The target was the bromodomain of human BAZ1A, also called ACF1 (UniProt Q9NRL2).

Target sequence: GGVHELSAFEQLVVELVRHDDSWPFLKLVSKIQVPDYYDIIKKPIALNIIREKVNKCEYKLASEFIDDIELMFSNCFEYNPRNTSEAKAGTRLQAFFHIQAQKL

Starting antibody Fv, numbered sequentially along each chain: VH: QVQLQESGPGLVKPSQTLSLTCTVSGGSISSGYSWHWIRQHPGKGLEWIGSIYYSGRTDYNPSLKSLVTISADTSKNQFSLKLSSVTAADTAVYYCARSIYKGRYYYFDYWGQGTTVTVSS VL: DIQMTQSPSSVSASVGDRVTITCKASQSISSWVAWYQQKPGKAPEPLIYAASSLQSGVPSRFSGSGSGTDFTLTISSLQPEDFATYYCQQANSFPLTFGQGTKLEIK

A model of the two together, with the target as the first chain:
């Protein structure tokens, strides 16, 4: 937890947002466009929410930050079949995240 | 770091229920991972038993269906295995493990140390 | 169920040798293969995921390749600490299944 850790979390979130495959994860899934999503996904989360939590210093441990990012990917894989554009993007972005997370 | 630790009896009699618990530290069982039981028979390879997801969903090896139950206790940060009607064939080292992916990969990045269970009369 | 068949069952090799272990799936599993190293008395440890991606902290002498049904794990220059049993695992579909293992013995 310190100022240096929070800066690292912010840097990693920025890199995820900039990645070409971030598009399914930028904001929470629209209930209007995907009516059954919240019936299936019990703990929704997205990059904008994670970034806000970083800005408010809500992560006390690196593991808490990593777990929210992994929850985001797990929700994608739970909701979306593996051959969908969303799941493919999730697979690529998660691989990128695993590389970047080694620096934490 | 996430750590997993198996606990439970090392000796179980035939026809009884094997009950094991995995305690997770350094991370939350309710985060977005899946949690698995895997066993290794003497002189043989590894066998996946089943999983429980952060959402509460379970998946079981069809070879053990009806006999296996995996459950979670989020207040204790634990997940558990119950295997009913055991025989000598259930003698194995039992591991708990974490997996990150659900839809494309299941690979086990953290494992417990393993606990030996012997089924003998 | 998808069967994973490893070969060889065991191999004896010298320090510095190149060692290749193969794993064949009973049906196509794309690149959804992981490899694990297990030393006596210890749990398996991850080496490779997605057929060719190296797990963090794993020495670069380990590499994986393949797609479809045929996969390989290669150790480019065998070290004494590489004595272990190696397992492949398919991650394509449930039930998740492992190869029978390859025991690597150092001469």
């Amino acid at each position: 937890g310190g100022v240096h850790e929070l800066s690292a979390f912010e840097q990693l979130v920025v890199e995820l947002v900039r990645h070409d495959d971030s598009w399914p994860f930028l904001k929470l899934v629209s209930k209007i466009q995907v009516p059954d999503y919240y019936d299936i996904i019990k703990k929704p989360i997205a990059l904008n929410i994670i970034r806000e939590k970083v800005n408010k210093c809500e992560y006390k441990l690196a593991s808490e930050f990593i777990d929210d990012i992994e929850l985001m990917f797990s929700n994608c894989f739970e909701y979306n079949p593996r051959n969908t554009s969303e799941a493919k993007a999730g697979t690529r972005l998660q691989a990128f995240f695993h590389i970047q997370a080694q620096k934490l | 770091q996430v750590q997993l630790q198996e606990s439970g009896p090392g000796l179980v009699k035939p026809s009884q229920t094997l009950s094991l618990t995995c305690t997770v530290s350094g991370g939350s069982i309710s985060s977005g991972y899946s949690w698995h039981w895997i066993r290794q028979h003497p002189g043989k390879g590894l066998e996946w038993i089943g999983s429980i997801y952060y959402s509460g969903r379970t998946d079981y090896n069809p070879s053990l269906k009806s006999l296996v139950t995996i459950s979670a206790d989020t207040s204790k940060n634990q997940f558990s295995l119950k295997l009913s009607s055991v025989t000598a064939a259930d003698t194995a080292v039992y591991y708990c493990a974490r997996s990150i992916y659900k839809g494309r990969y299941y690979y086990f990045d953290y494992w417990g140390q393993g606990t030996t269970v012997t089924v003998s009369s | 169920d998808i069967q994973m068949t490893q070969s060889p069952s065991s191999v004896s090799a010298s320090v510095g040798d190149r060692v290749t272990i193969t794993c064949k799936a009973s049906q196509s599993i794309s690149s959804w293969v992981a490899w694990y190293q297990q030393k006596p008395g210890k749990a398996p440890e991850p080496l490779i995921y997605a057929a060719s991606s190296l797990q963090s902290g794993v020495p670069s002498r380990f590499s994986g390749s393949g797609s479809g049904t045929d996969f390989t794990l290669t150790i480019s220059s065998l070290q004494p600490e590489d004595f272990a049993t190696y397992y492949c695992q398919q991650a394509n579909s449930f039930p998740l299944t492992f190869g029978q293992g390859t025991k690597l013995e150092i001469k």

All structures and binding changes described here were predicted by a computational model, and none was observed in an experiment.

The first variant, L:A50S in CDR-L2 (L: marks the binder's light chain and H: its heavy chain; target residues have no prefix), left the modelled interface as poor as that of the starting design. The mutation added a hydroxyl to a small side chain, but neither antibody could be placed reliably on the target, so there were no contacts to compare. The starting design remained the incumbent.

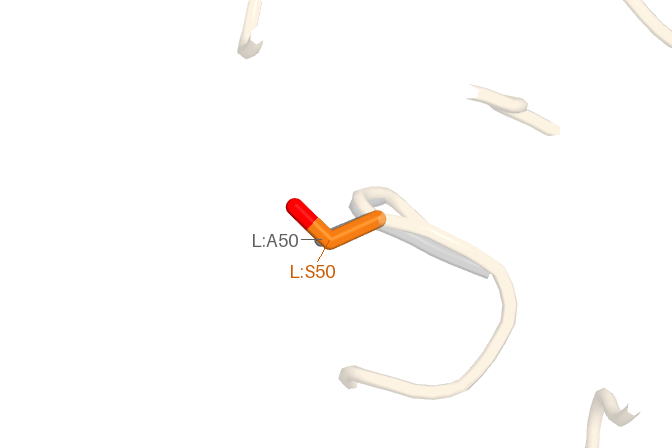
L:A50S, with the old binder laid onto the new pose, the old side chain gray and the new one orange; target residues, blue in close-ups, were too distant to be drawn. These views use one predicted model apiece and draw its polar contacts as dashes; the text counts only contacts that most of the models share.

With H:R104T + H:Y105R + L:N92D, the prediction was equally poor. These mutations moved a positive charge one place along CDR-H3, removed an aromatic ring and put an acid into CDR-L3. No dependable binding mode emerged, and they were dropped.

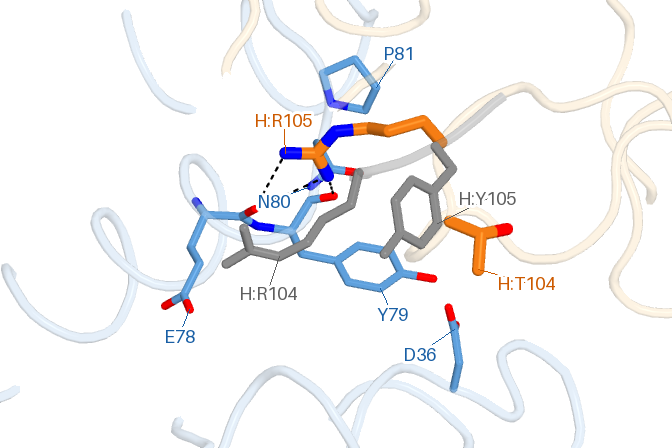
H:R104T + H:Y105R, with the old binder laid onto the new pose, shown with target Asp36, Glu78, Tyr79, Asn80 and Pro81.

L:S53Y made no difference to the predicted outcome. It gave CDR-L2 a large aromatic side chain, but the antibody still had no settled position on the target, and the incumbent stood.

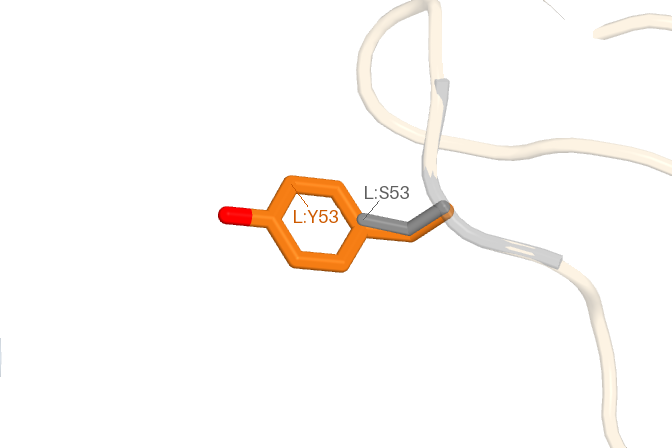
L:S53Y, with the old binder overlaid on the new pose and no target residue near enough to draw.

H:G32K also left the modelled interface no better. A long, positively charged side chain replaced a glycine in CDR-H1, the pose stayed uncertain, and the mutation was discarded.

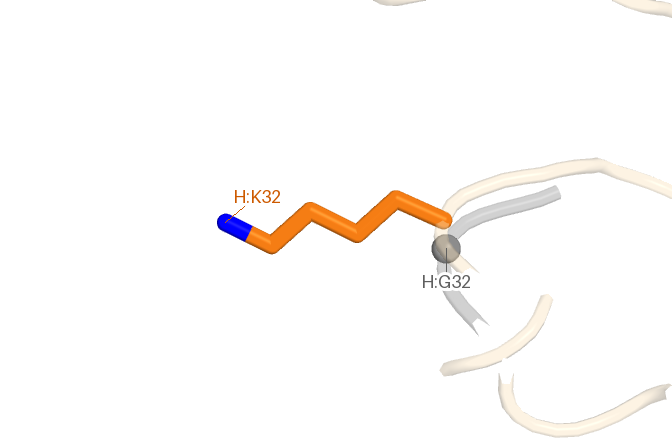
H:G32K, with the old binder superimposed on the new pose and no target residue within drawing range.

H:I100P + H:K102T + H:G103S was predicted to stabilize the complex greatly and became the incumbent. The antibody now adopted a defined pose, with CDR-H3 against a helical face of the target. H:Pro100 packed against His98 and H:Thr102 against Gln94, while H:Ser103 lay on Phe77 and hydrogen-bonded to Thr91. Adding a proline and removing a glycine both restrict a backbone, so the loop may have been held in a shape that suited this surface. The shorter threonine may also have fitted where lysine did not. Because the mutations came together, none could be credited alone.

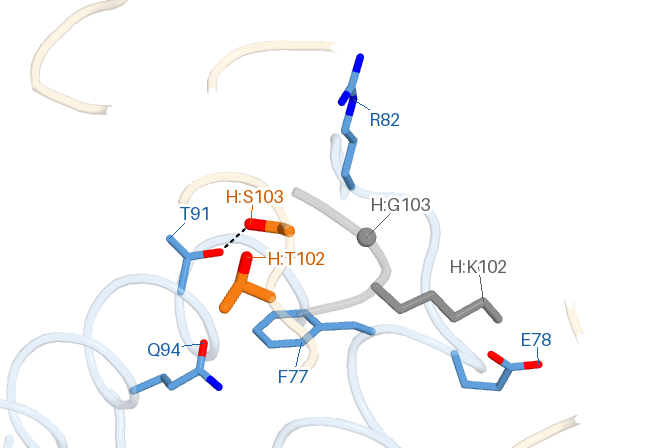
H:K102T + H:G103S, shown with target Phe77, Glu78, Arg82, Thr91 and Gln94.

The modelled interface deteriorated sharply with H:S30D + H:R104D. In the incumbent, H:Ser30 of CDR-H1 made a backbone hydrogen bond to Lys43, and H:Arg104 sat close to the like-charged Arg82. Acids would seem natural partners for these basic residues in the target's loops, yet the variant lost its defined pose. The contacts did not explain the result, and the incumbent was kept.

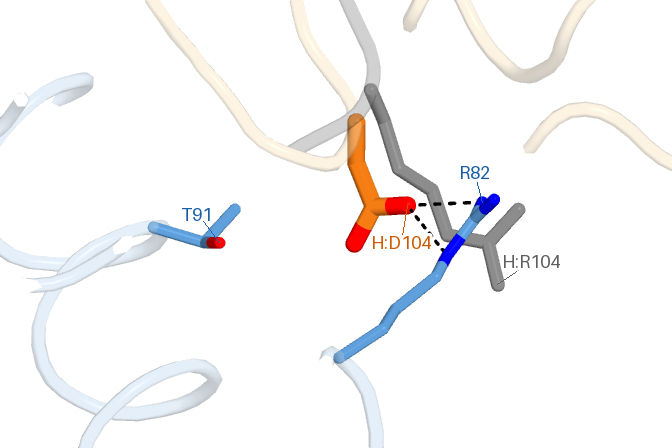
H:R104D, shown with target Arg82 and Thr91.

H:R104D + H:Y110V was likewise predicted to destabilize the complex severely and was rejected. It repeated the charge reversal near Arg82 and shrank H:Tyr110, a residue at the base of CDR-H3 with no lasting target contact. Once more the antibody could not be placed reliably. The tyrosine might have supported the loop from within, but its effect could not be separated from that of the aspartate.

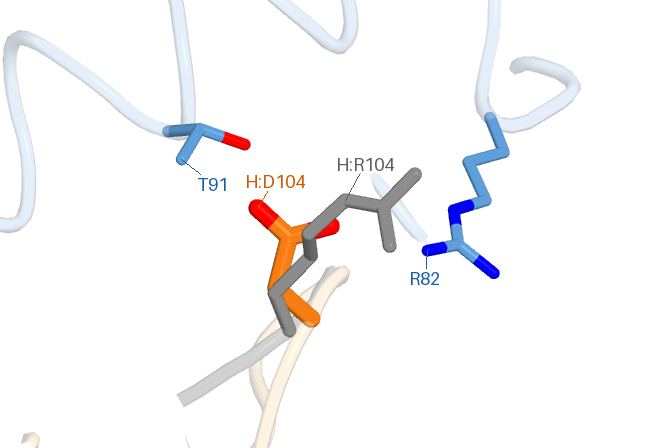
Target Arg82 and Thr91, drawn with the H:R104D mutation.

With H:S31Y + H:R104D + L:S53Y, the modelled interface improved, and all three mutations were carried forward. H:Ser31 had only grazed Asp67, whereas H:Tyr31 packed against Asp67 and Leu71 and hydrogen-bonded to Asp68 on the same helix. H:Asp104 replaced the like-charge pairing at Arg82 with a salt bridge and also rested against Thr91. L:Tyr53 packed on Ile99, where the serine had merely brushed Ile99 and Gln102. Elsewhere, H:Tyr54 gained packing against Glu78.

L:S53Y had done nothing for an antibody without a defined pose, and H:R104D had twice been part of a large predicted loss, so their value appeared to depend on context. One reading is that the new tyrosines helped to secure a pose in which the salt bridge could form.

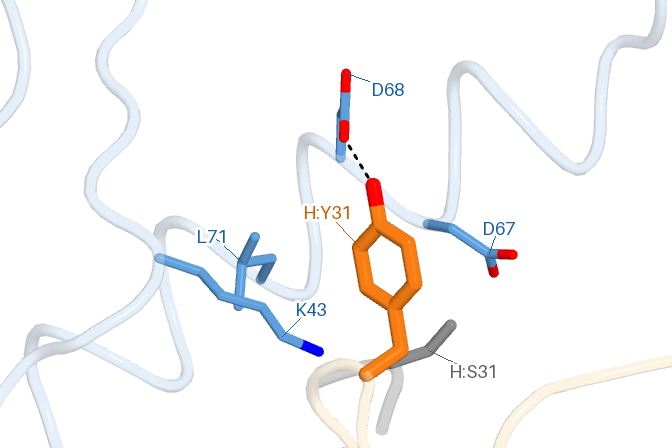
H:S31Y, shown with target Lys43, Asp67, Asp68 and Leu71.

H:S103T + L:Q55Y left predicted stability about the same, and the incumbent stayed. H:Thr103 kept the packing on Phe77 and made a hydrogen bond to Thr91, which the serine no longer showed in this incumbent. Neither L:Gln55 nor L:Tyr55 in CDR-L2 held a steady contact. Hydrogen bonds appeared from H:Ser30 to Lys43, H:Thr102 to Gln94 and H:Tyr107 to His98. However, H:Thr102 lost its packing, and H:Tyr105 and L:Tyr49 lost their bonds to the target backbone, so gains and losses may have cancelled.

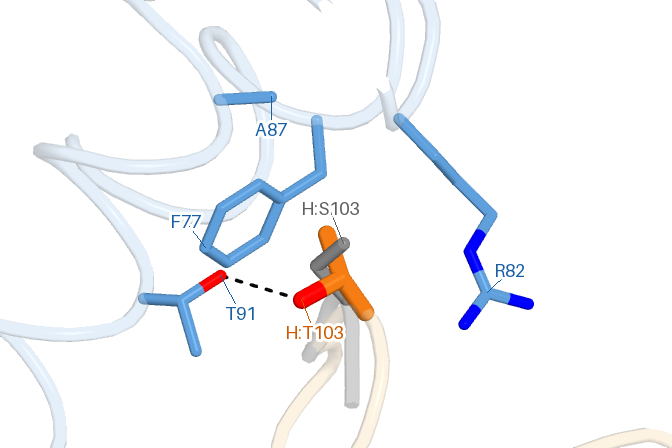
H:S103T, shown with target Phe77, Arg82, Ala87 and Thr91.

H:S99G + L:Q55Y was predicted to destabilize the complex and was set aside. Neither H:Ser99 nor the glycine engaged the target steadily, and L:Tyr55 only just reached Gln102. H:Thr102 traded packing on Gln94 for a hydrogen bond, while H:Ser30 gained a bond to Lys43 and the backbone of H:Ser103 gained one to Arg82. These contacts gave no clear reason for the decline. A glycine at the start of CDR-H3 may have loosened the loop.

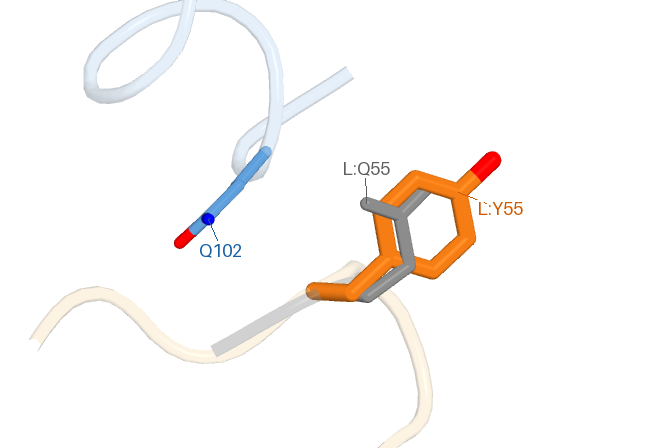
L:Q55Y, shown with target Gln102.

Under H:Y101K + H:D104Y, the modelled interface deteriorated greatly, leaving the incumbent in place. H:Tyr101 had lain across Ser74, Phe77 and Glu78 and hydrogen-bonded to Glu78. The lysine reached the same residues, kept the backbone bond to Gln94 and formed a salt bridge with Glu78. H:Tyr104 packed on Arg82 and Thr91 and bonded to the Arg82 backbone, but gave up the aspartate's salt bridge.

Nearby, H:Tyr54 and H:Ser55 lost their packing on Glu78 as H:Arg57 gained it, and other contacts shifted too. A flexible lysine may have been a poor substitute for a broad ring, or the charge pair with Arg82 may have been important. The variant did not distinguish these possibilities.

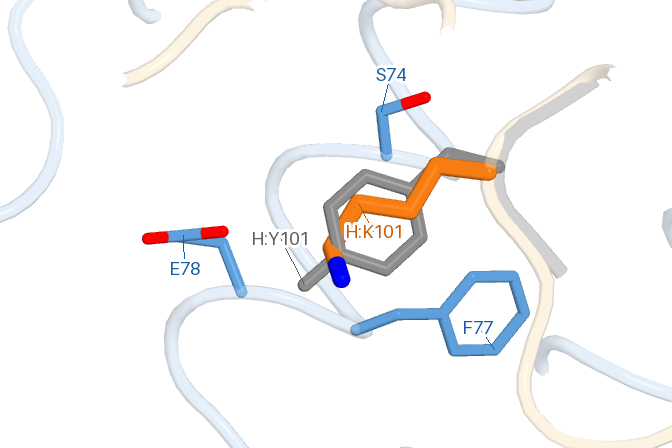
H:Y101K, shown with target Ser74, Phe77 and Glu78.

H:S30D + L:Q55Y was predicted to stabilize the complex, and this variant took over as the incumbent. H:Asp30 kept the backbone hydrogen bond to Lys43 and added a salt bridge to it. H:Tyr31 gained packing on the same lysine, and the backbone bond to Ser74 passed from H:Gly32 to H:Tyr33. L:Tyr55 made only glancing contact with Gln102, where the glutamine had made no steady contact.

The salt bridge was the likelier source of the gain, since L:Q55Y had already appeared in variants that did not improve, but neither mutation was tested alone. H:S30D had earlier accompanied a loss of the pose, which again suggested that the surrounding sequence mattered.

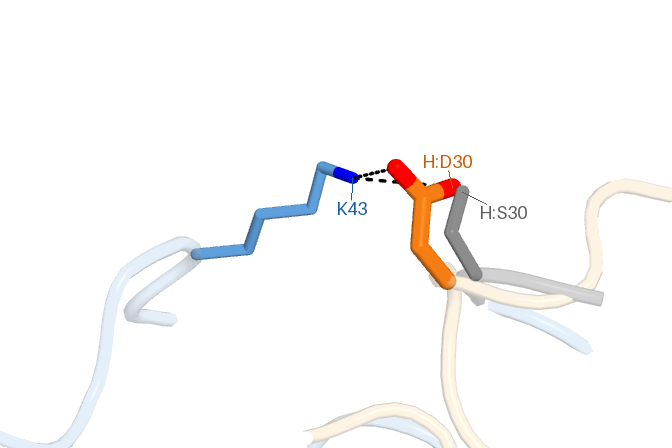
H:S30D, shown with target Lys43.

Predicted stability was essentially unchanged by H:S103T + H:Y105N + L:A50S, which was not adopted. H:Tyr105 had packed on Ala95 and His98 and hydrogen-bonded to His98, and the asparagine kept none of this. H:Thr103 stayed on Phe77 and added packing and a backbone hydrogen bond at Arg82, along with a bond to Thr91. L:Ser50, like the alanine, made no persistent contact. Among other shifts, L:Tyr49 gained packing on Gln102 and H:Arg57 lost its salt bridge with Glu78. Either H:Tyr105 contributed less than its contacts suggested, or the new contacts compensated.

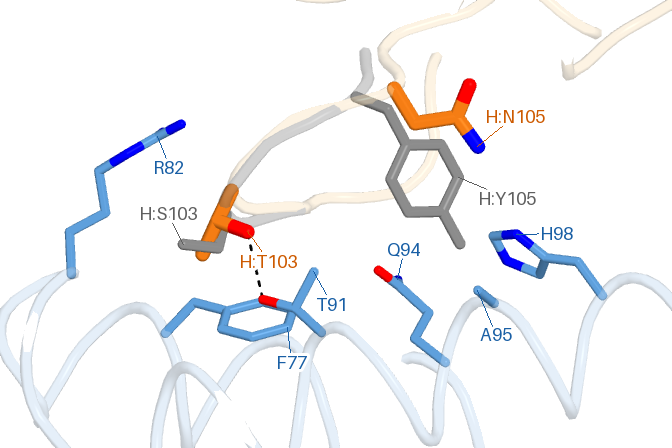
H:S103T + H:Y105N, shown with target Phe77, Arg82, Thr91, Gln94, Ala95 and His98.

H:S103T alone left the modelled interface about as good as before, and the incumbent was retained. Threonine preserved the serine's contact with Phe77 and added hydrogen bonds to Thr91 and, through its backbone, to Arg82. H:Thr102 and H:Tyr105 gained bonds to Gln94, but packing was lost between H:Thr102 and Gln94 and between H:Tyr31 and Lys43. The position seemed to accept either small hydroxyl side chain, and the extra hydrogen bonds brought no predicted advantage.

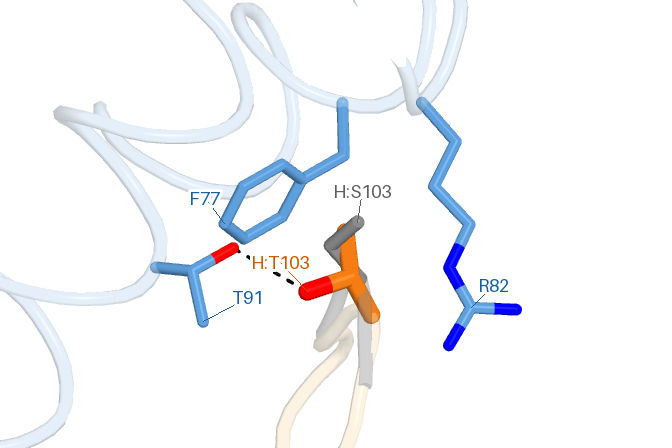
H:S103T, shown with target Phe77, Arg82 and Thr91.

The best design overall carried H:S30D + H:S31Y + H:I100P + H:K102T + H:G103S + H:R104D + L:S53Y + L:Q55Y. Its interface was modelled with confidence and was greatly improved over that of the starting design.

Final sequence: VH: QVQLQESGPGLVKPSQTLSLTCTVSGGSIDYGYSWHWIRQHPGKGLEWIGSIYYSGRTDYNPSLKSLVTISADTSKNQFSLKLSSVTAADTAVYYCARSPYTSDYYYFDYWGQGTTVTVSS VL: DIQMTQSPSSVSASVGDRVTITCKASQSISSWVAWYQQKPGKAPEPLIYAASYLYSGVPSRFSGSGSGTDFTLTISSLQPEDFATYYCQQANSFPLTFGQGTKLEIK

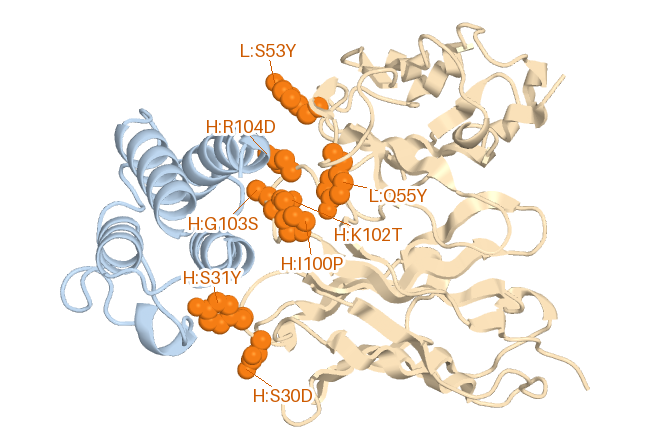
The whole final complex, with the target pale blue, the binder pale orange and the side chains that differ from the start as orange spheres.

Taken together, the predictions favored a binder that covered the target's helices with tyrosines and a close-fitting CDR-H3. The defined pose arrived with H:Pro100 against His98 and the small hydroxyl residues H:Thr102 and H:Ser103 against Gln94 and Phe77, with threonine serving equally well at H:103. H:Tyr31, H:Tyr33, H:Tyr54 and H:Tyr101 combined packing and hydrogen bonds along the stretch from Asp67 to Glu78, where H:Ser55 and H:Arg57 also met Glu78. L:Tyr49, L:Tyr53 and the backbone of L:Leu54 covered His98, Ile99 and Gln102. The basic loop residues Lys43 and Arg82 were best matched by aspartates at H:30 and H:104, although these featured in gains only when H:Tyr31 and L:Tyr53 were present.

The predictions disfavored variants that replaced H:Tyr101 and H:Asp104 together, or that altered the base of CDR-H3 with glycine at H:99 or valine at H:110, though none of these mutations was tested alone. They also argued against choosing a mutation solely for an added hydrogen bond or a matching charge, without regard to the pose that had to support it.